Q: A tryptophan in a loop stands out in an otherwise helical site on this target, an ESAT-6-like protein from Actinomycetes.

The target sequence is: MSFKTDVSTMNQAANNVDRVKDEVQGELSRLRGVVDDVSGSWKGQAQTSFHSLMERWDENARKLNEALQSIAENIRANAGDFDTTDVDNAAAFNA

The starting 93-residue minibinder is: PLLNYINKKIEAQYYAAVKLERKLKPILKEMEKMLEKDAEKFKKKKKKKKGDEPYPYDNPEDFMKKLKKYLKKFEDDDIDDELDDIKKFIKSV

Predicted structure:
Amino acid sequence: MSFKTDVSTMNQAANNVDRVKDEVQGELSRLRGVVDDVSGSWKGQAQTSFHSLMERWDENARKLNEALQSIAENIRANAGDFDTTDVDNAAAFNA
Amino acid sequence: PLLNYINKKIEAQYYAAVKLERKLKPILKEMEKMLEKDAEKFKKKKKKKKGDEPYPYDNPEDFMKKLKKYLKKFEDDDIDDELDDIKKFIKSV
Repeated sequence: MSFKTDVSTMNQAANNVDRVKDEVQGELSRLRGVVDDVSGSWKGQAQTSFHSLMERWDENARKLNEALQSIAENIRANAGDFDTTDVDNAAAFNA
Repeated sequence: PLLNYINKKIEAQYYAAVKLERKLKPILKEMEKMLEKDAEKFKKKKKKKKGDEPYPYDNPEDFMKKLKKYLKKFEDDDIDDELDDIKKFIKSV
């Protein structure tokens, strides 16, 4: 298996970021399940305080997912810009 | 020129993601290990103590303090700063 262009490496980097995103989301979901199992019969003040903690949990999960998704999307867009810029530069000099 | 700039930008983005993975995975494993201890303790008490007691974990406030600590460690331990740096870098170009 030989290495190809920089664009191929860039797309694999984006795929690796997507893999990290999926792994982090899976772990956060599994840990959320453990927390829910522990807290499932809580009542009163404990139940109220738990909802506040779950809002923080959900927000952290959202921030991580958004950041990793944005990184992967940006790498792919920049890989496309890299490929397009290479062609455009050649066309500009030849025109 | 422009192609080198784009390539360095992509490299920095990928490196930032790898750095996030290397920081996040250990934190998540620590949280899992500590939460598993409390979950096992809760399951053992649930099996021994019965009835409609709505409070099967002896000290839910203690469990929530631990959970707050883990969430704060997750929030404060460089990750928010790195997320902000990554978002700033993405927007800059």

What can we learn from mutating the binder?

A: We can compare each design with the parent sequence, the best one so far. All structures and binding changes here come from computation, not experiment.

Q: Take L20I with L67V. Binder L20 grazes target L68, and binder L67 rests against target L53 and W57. What happens?

A: The design ties with the parent sequence in silico and is not kept. I20 sits more firmly against target L68, while V67 retains the old partners. Both positions seem to tolerate these similar hydrophobic side chains.

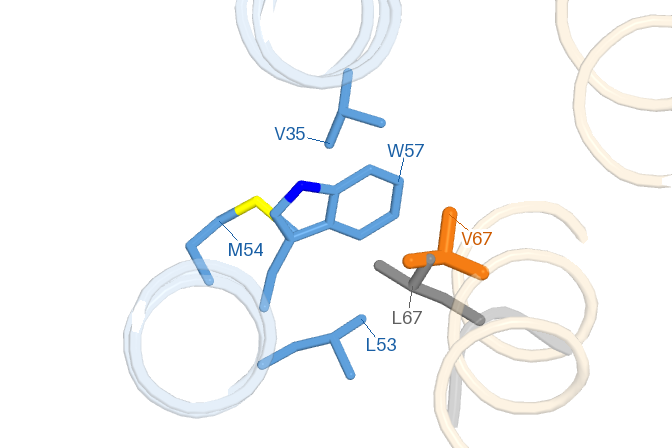
L67V beside target V35, L53, M54 and W57, with the old side chain gray, the new one orange and target residues blue. Only one of the repeated predictions is pictured each time, with dashes for its possible hydrogen bonds; the description keeps to bonds found in a majority of the models.

Q: What about E21Q with K87L? Binder E21 touches target V20 and lies near the like-charged target E23; binder K87 has no lasting contact.

A: Predicted binding is essentially unchanged, so neither is kept. Q21 retains target V20 without the charge conflict, and L87 reaches target A67, to no evident benefit.

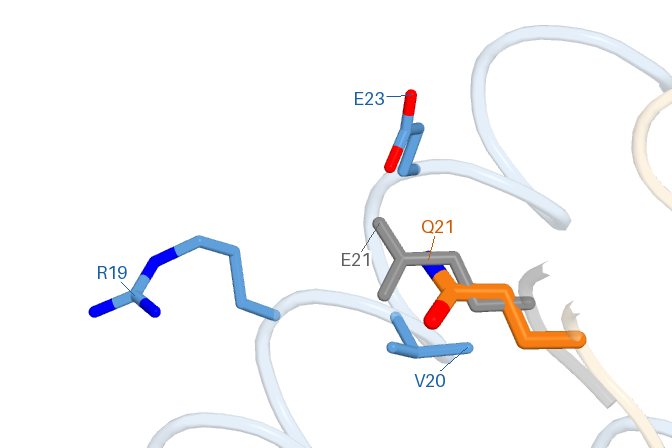
E21Q with target R19, V20 and E23.

Q: Binder K25 forms a salt bridge with target E23, and binder L83 contacts target L64. How do K25Q and L83K fare?

A: They underperform in silico, and the binder cannot be placed reliably. Losing a salt bridge or putting a charge beside a leucine could each be responsible.

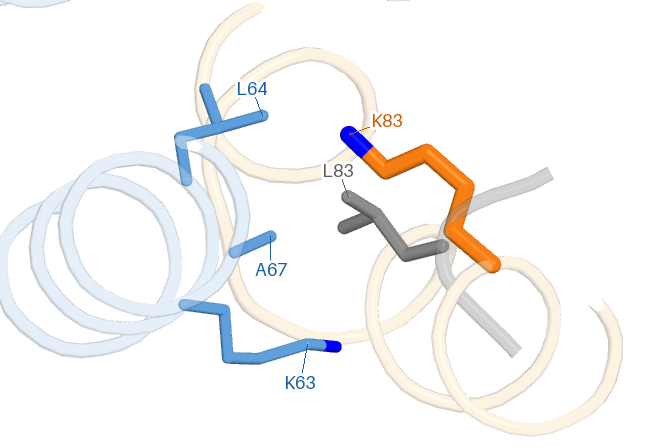
L83K laid onto the earlier design's pose, with target K63, L64 and A67.

Q: And Q13N with P56L? Binder Q13 touches target I75 and hydrogen-bonds to target N78, while binder P56, in a loop, brushes target S41.

A: This design draws level in silico and is set aside. N13 still touches target I75 but hydrogen-bonds to target N74, and L56 finds no stable partner. One amide bond may substitute for the other.

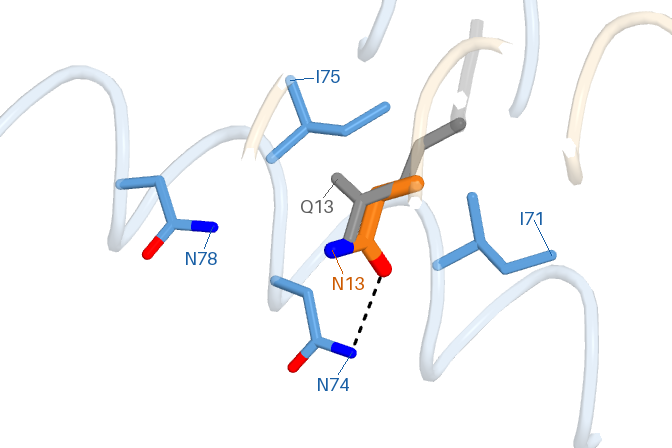
Q13N with target I71, N74, I75 and N78.

Q: In the first helix, binder L24 leans on target L64. What does L24V do?

A: It outperforms the parent sequence in silico and replaces it. The valine contacts target V24 and L64, while binder L28 gains target V24 and binder I86 gains target A67. A shorter hydrophobic side chain may let the helices settle together better.

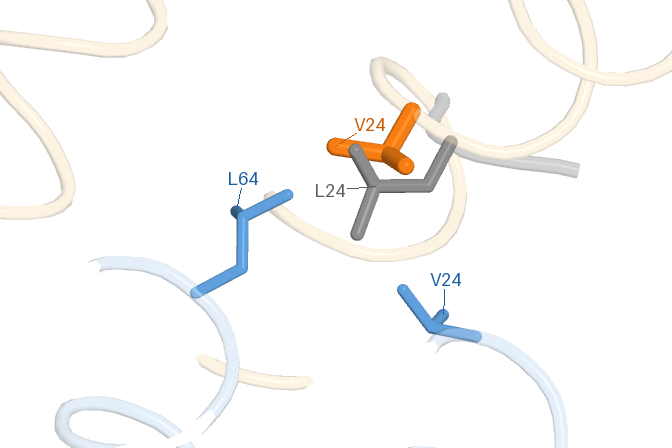
L24V with target V24 and L64.

Q: Binder Q13 now lies against target N74 and I75. What about Q13N alone?

A: The result is a tie in silico, so glutamine stays. N13 keeps both neighbors and adds a hydrogen bond to target N74, but binder I86 loses target A67. These changes may offset each other.

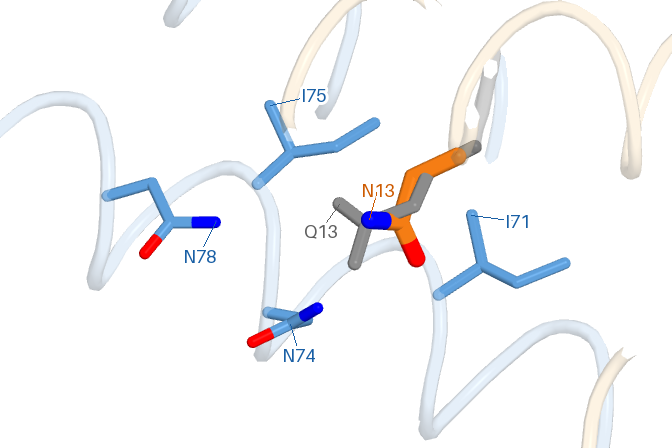
Q13N amid target I71, N74, I75 and N78.

Q: Binder I10 nestles among target M10, I75 and N78. How does I10N compare?

A: It matches the parent sequence in silico and is not adopted. N10 keeps those neighbors and hydrogen-bonds to target N78 and the backbone of target I75, perhaps compensating for its lower hydrophobicity.

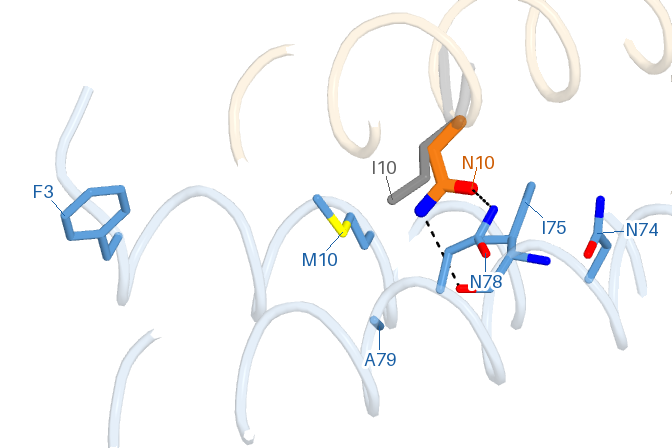
I10N with target F3, M10, N74, I75, N78 and A79.

Q: Consider E21R with F74L. Binder E21 still sits by target V20 and E23, and binder F74 touches target L64.

A: Together they outperform the parent sequence in silico, and both carry forward. R21 keeps target V20 and forms a salt bridge with target E23; L74 only skims target N60. Turning repulsion into attraction is a plausible cause, especially as neutral glutamine brought no gain, but neither mutation is isolated.

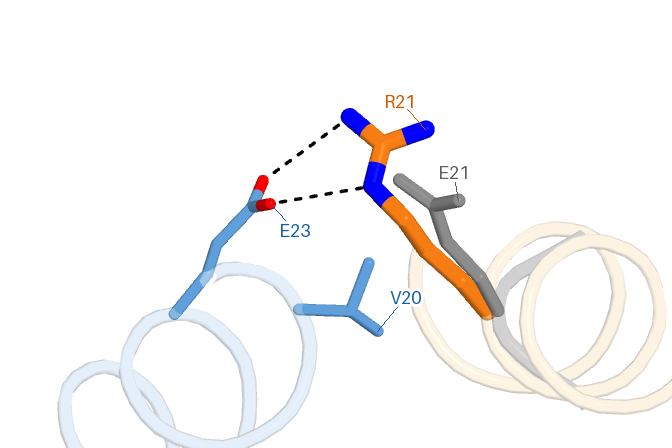
E21R with target V20 and E23.

Q: Binder L28 meets target L28 and L31, while binder P54, in a loop, has no regular partner. What do L28M and P54F give?

A: The design underperforms in silico and is dropped. M28 touches target V24, E27 and L28 but loses target L31, and F54 remains unengaged. Methionine may fit less well, or the loop may need proline's rigidity.

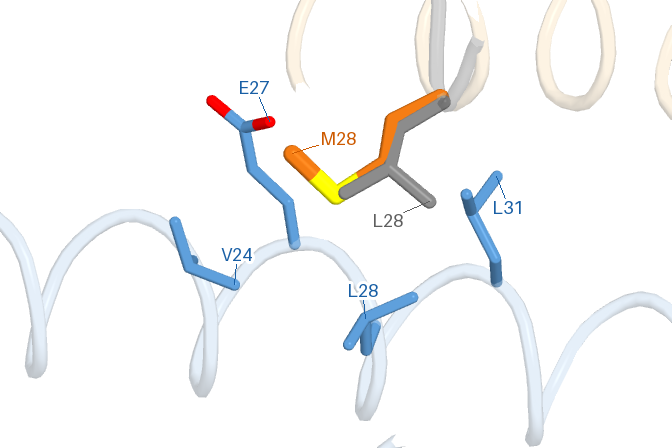
L28M with target V24, E27, L28 and L31.

Q: What about K25I with L28A? Binder K25 has salt bridges to target E23 and E27, and binder L28 lies against target L28 and L31.

A: In silico, this pair underperforms by a wide margin. I25 merely grazes target V20 and E23, and A28 hardly reaches target E27. Charge pairing and hydrophobic contact vanish together, and both losses probably matter.

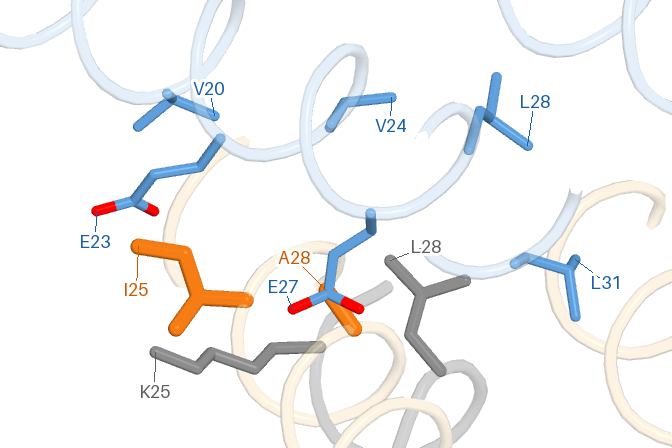
L28A and K25I with target V20, E23, V24, E27, L28 and L31.

Q: Binder V24 contacts target L64. What follows from V24A?

A: It underperforms severely in silico, with no trustworthy binding arrangement. Since valine also beats leucine, this position appears to need an intermediate size, with alanine too small to fill the space.

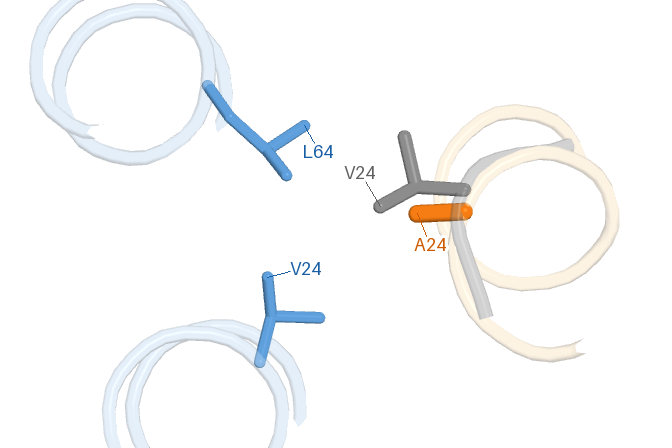
V24A with target V24 and L64.

Q: Now I6Y with K72L: binder I6 touches target F82, and binder K72 brushes target R56.

A: This design outperforms in silico and becomes the parent sequence. Y6 spreads across target M10, N78, D81 and F82, whereas L72 still only brushes target R56. A ring with a polar tip plausibly suits this mixed patch, though removing a positive charge near the arginine could also help.

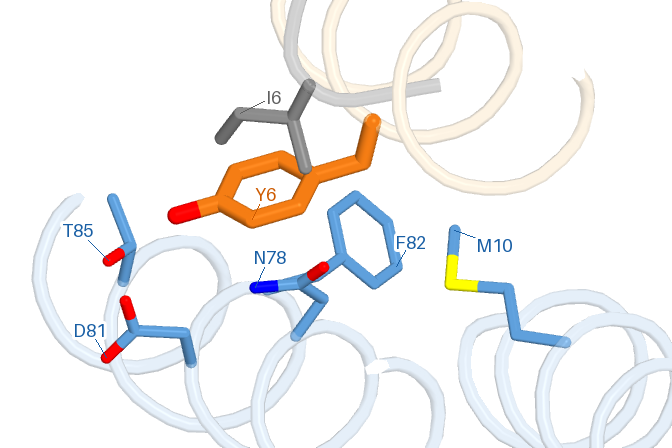
I6Y with target M10, N78, D81, F82 and T85.

Q: How about Q13N with M64L? Binder Q13 now touches target I71 and I75 and hydrogen-bonds to target N74 and N78. Binder M64 spans target W42, the loop tryptophan, plus target A46, S49, F50 and L53.

A: The combination underperforms in silico. N13 loses the bond to target N78, and L64 loses target A46 and S49. Both replacements have less reach, which may explain the decline.

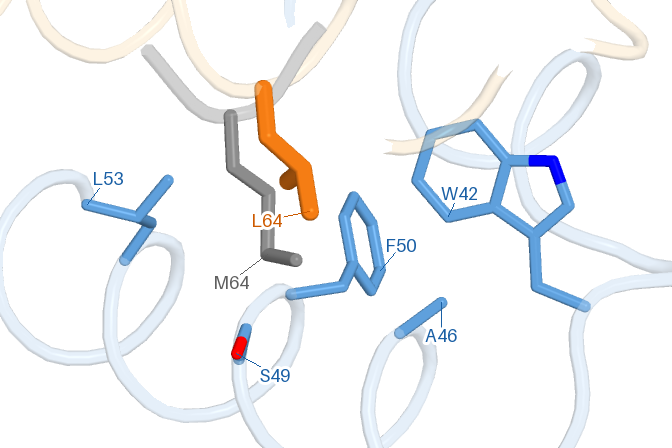
M64L with target W42, A46, S49, F50 and L53.

Q: Binder A16 has only glancing contact with target I71. What does A16I change?

A: The parent sequence outperforms it in silico. Isoleucine gains no firmer contact, while binder Q13 and F89 lose target I71, and F89 loses its backbone hydrogen bond to target N74. The added bulk may displace its neighbors.

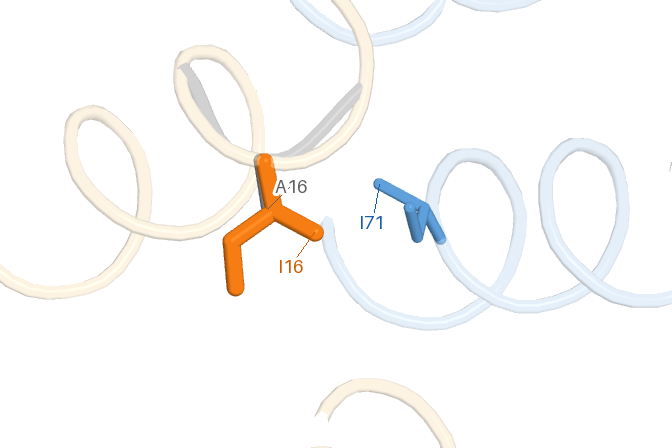
A16I with target I71.

Q: Take L3K with Q13N. Binder L3 touches target D6 and F82, and binder Q13 bonds to target N74 and N78.

A: Relative to the parent sequence, it underperforms in silico. K3 keeps its neighbors and adds a salt bridge to target D6, but N13 loses target N78 and binder F89 loses its contacts. An exposed salt bridge may be too little compensation.

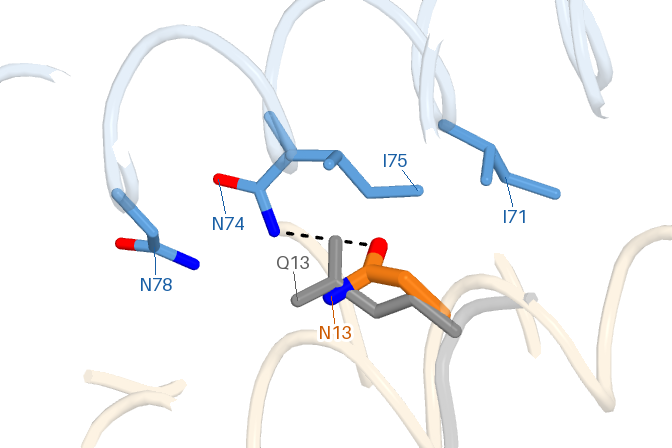
Q13N alongside target I71, N74, I75 and N78.

Q: And E32L with L74W? Binder E32 touches target L31 and pairs with target R30, near the like-charged target E27. Binder L74 skims target W57, N60 and L64.

A: These underperform in silico. L32 touches target R30 and L31 without the salt bridge, and W74 presses against target L28, W57, N60 and L64. Binder L20 loses target L68, so the ring may wedge the helices apart, although E32L could also be responsible.

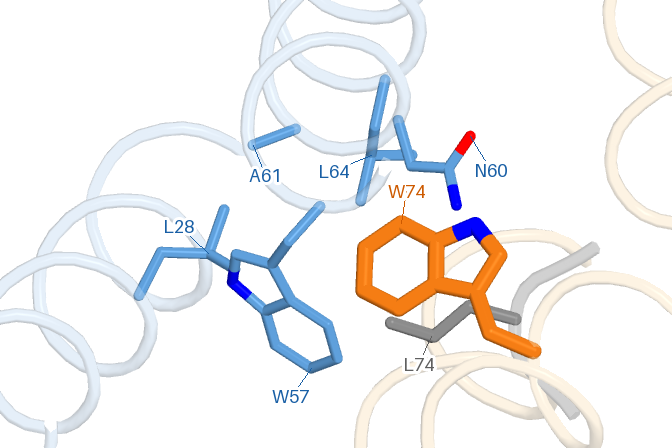
L74W with target L28, W57, N60, A61 and L64.

Q: What does L28S do by itself, given binder L28's contacts with target L28 and L31?

A: It underperforms in silico. Serine hydrogen-bonds to target E27 but abandons both leucines. Together with the methionine and alanine designs, this suggests that covering both target leucines matters.

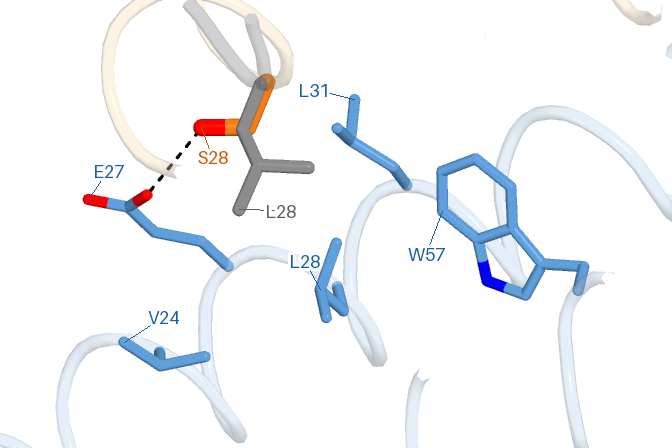
L28S with target V24, E27, L28, L31 and W57.

Q: Consider Q13N with S92N. Binder Q13 links target N74 and N78, while binder S92 has no consistent contact.

A: In silico, the design underperforms the parent sequence. N92 stays unengaged, N13 loses target N78, and binder F89 loses its contacts. Glutamine's reach may matter more in this parent sequence than in earlier ones, but Q13N is never isolated here.

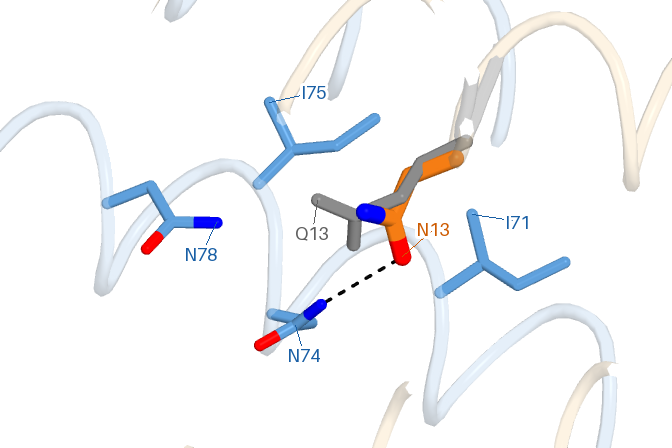
Q13N near target I71, N74, I75 and N78.

Q: What about L3K with L83M? Binder L3 sits against target D6 and F82, and binder L83 against target K63.

A: The pair underperforms in silico. K3 bridges to target D6 and M83 extends to target L64 and A67, while binder F89 loses target I71 and N74. The contacts do not reveal which mutation is responsible.

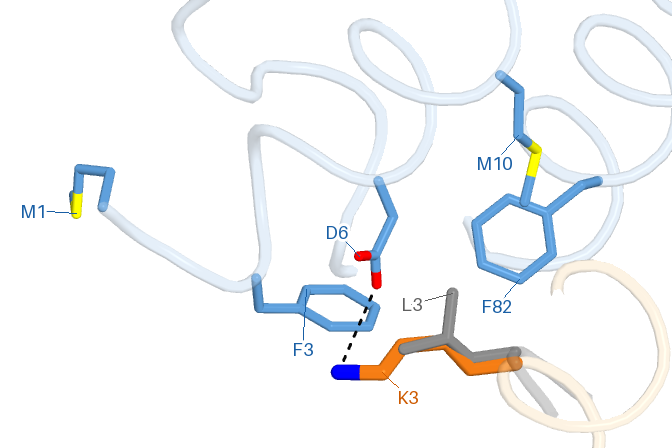
L3K with target M1, F3, D6, M10 and F82.

Q: Which design is best overall?

A: The one carrying I6Y, E21R, L24V, K72L and F74L. It far outperforms the start in silico, with a confidently predicted interface.

Its sequence is: PLLNYYNKKIEAQYYAAVKLRRKVKPILKEMEKMLEKDAEKFKKKKKKKKGDEPYPYDNPEDFMKKLKKYLLKLEDDDIDDELDDIKKFIKSV

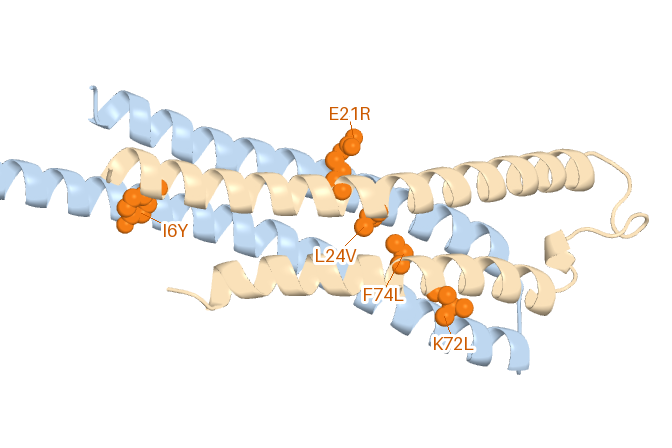
The final complex, with the target pale blue, the binder pale orange and side chains that differ from the start as orange spheres.

Q: What does this target want from a binder?

A: The predictions favor a long hydrophobic face with closely matched side-chain sizes. The clearest preferences are valine at binder position 24, against target L64, and leucine at 28, against target L28 and L31. Binder M64 covers the target's W42 region, and binder M31, L67 and L71 surround target W57.

Along the edge, the best design places positive residues at binder positions 21 and 25 by target E23, and glutamates at 32 and 75 by target R30 and R56. It also has tyrosine at 6 against target F82, and glutamine at 13 linking target N74 and N78. Several of these preferences rest on paired mutations and are less certain.

The predictions argue against alanine at binder position 24, small or polar residues at 28 and isoleucine at 16. More tentatively, they disfavor tryptophan at 74, lysine at 3 or 83, and removing the charge at 25.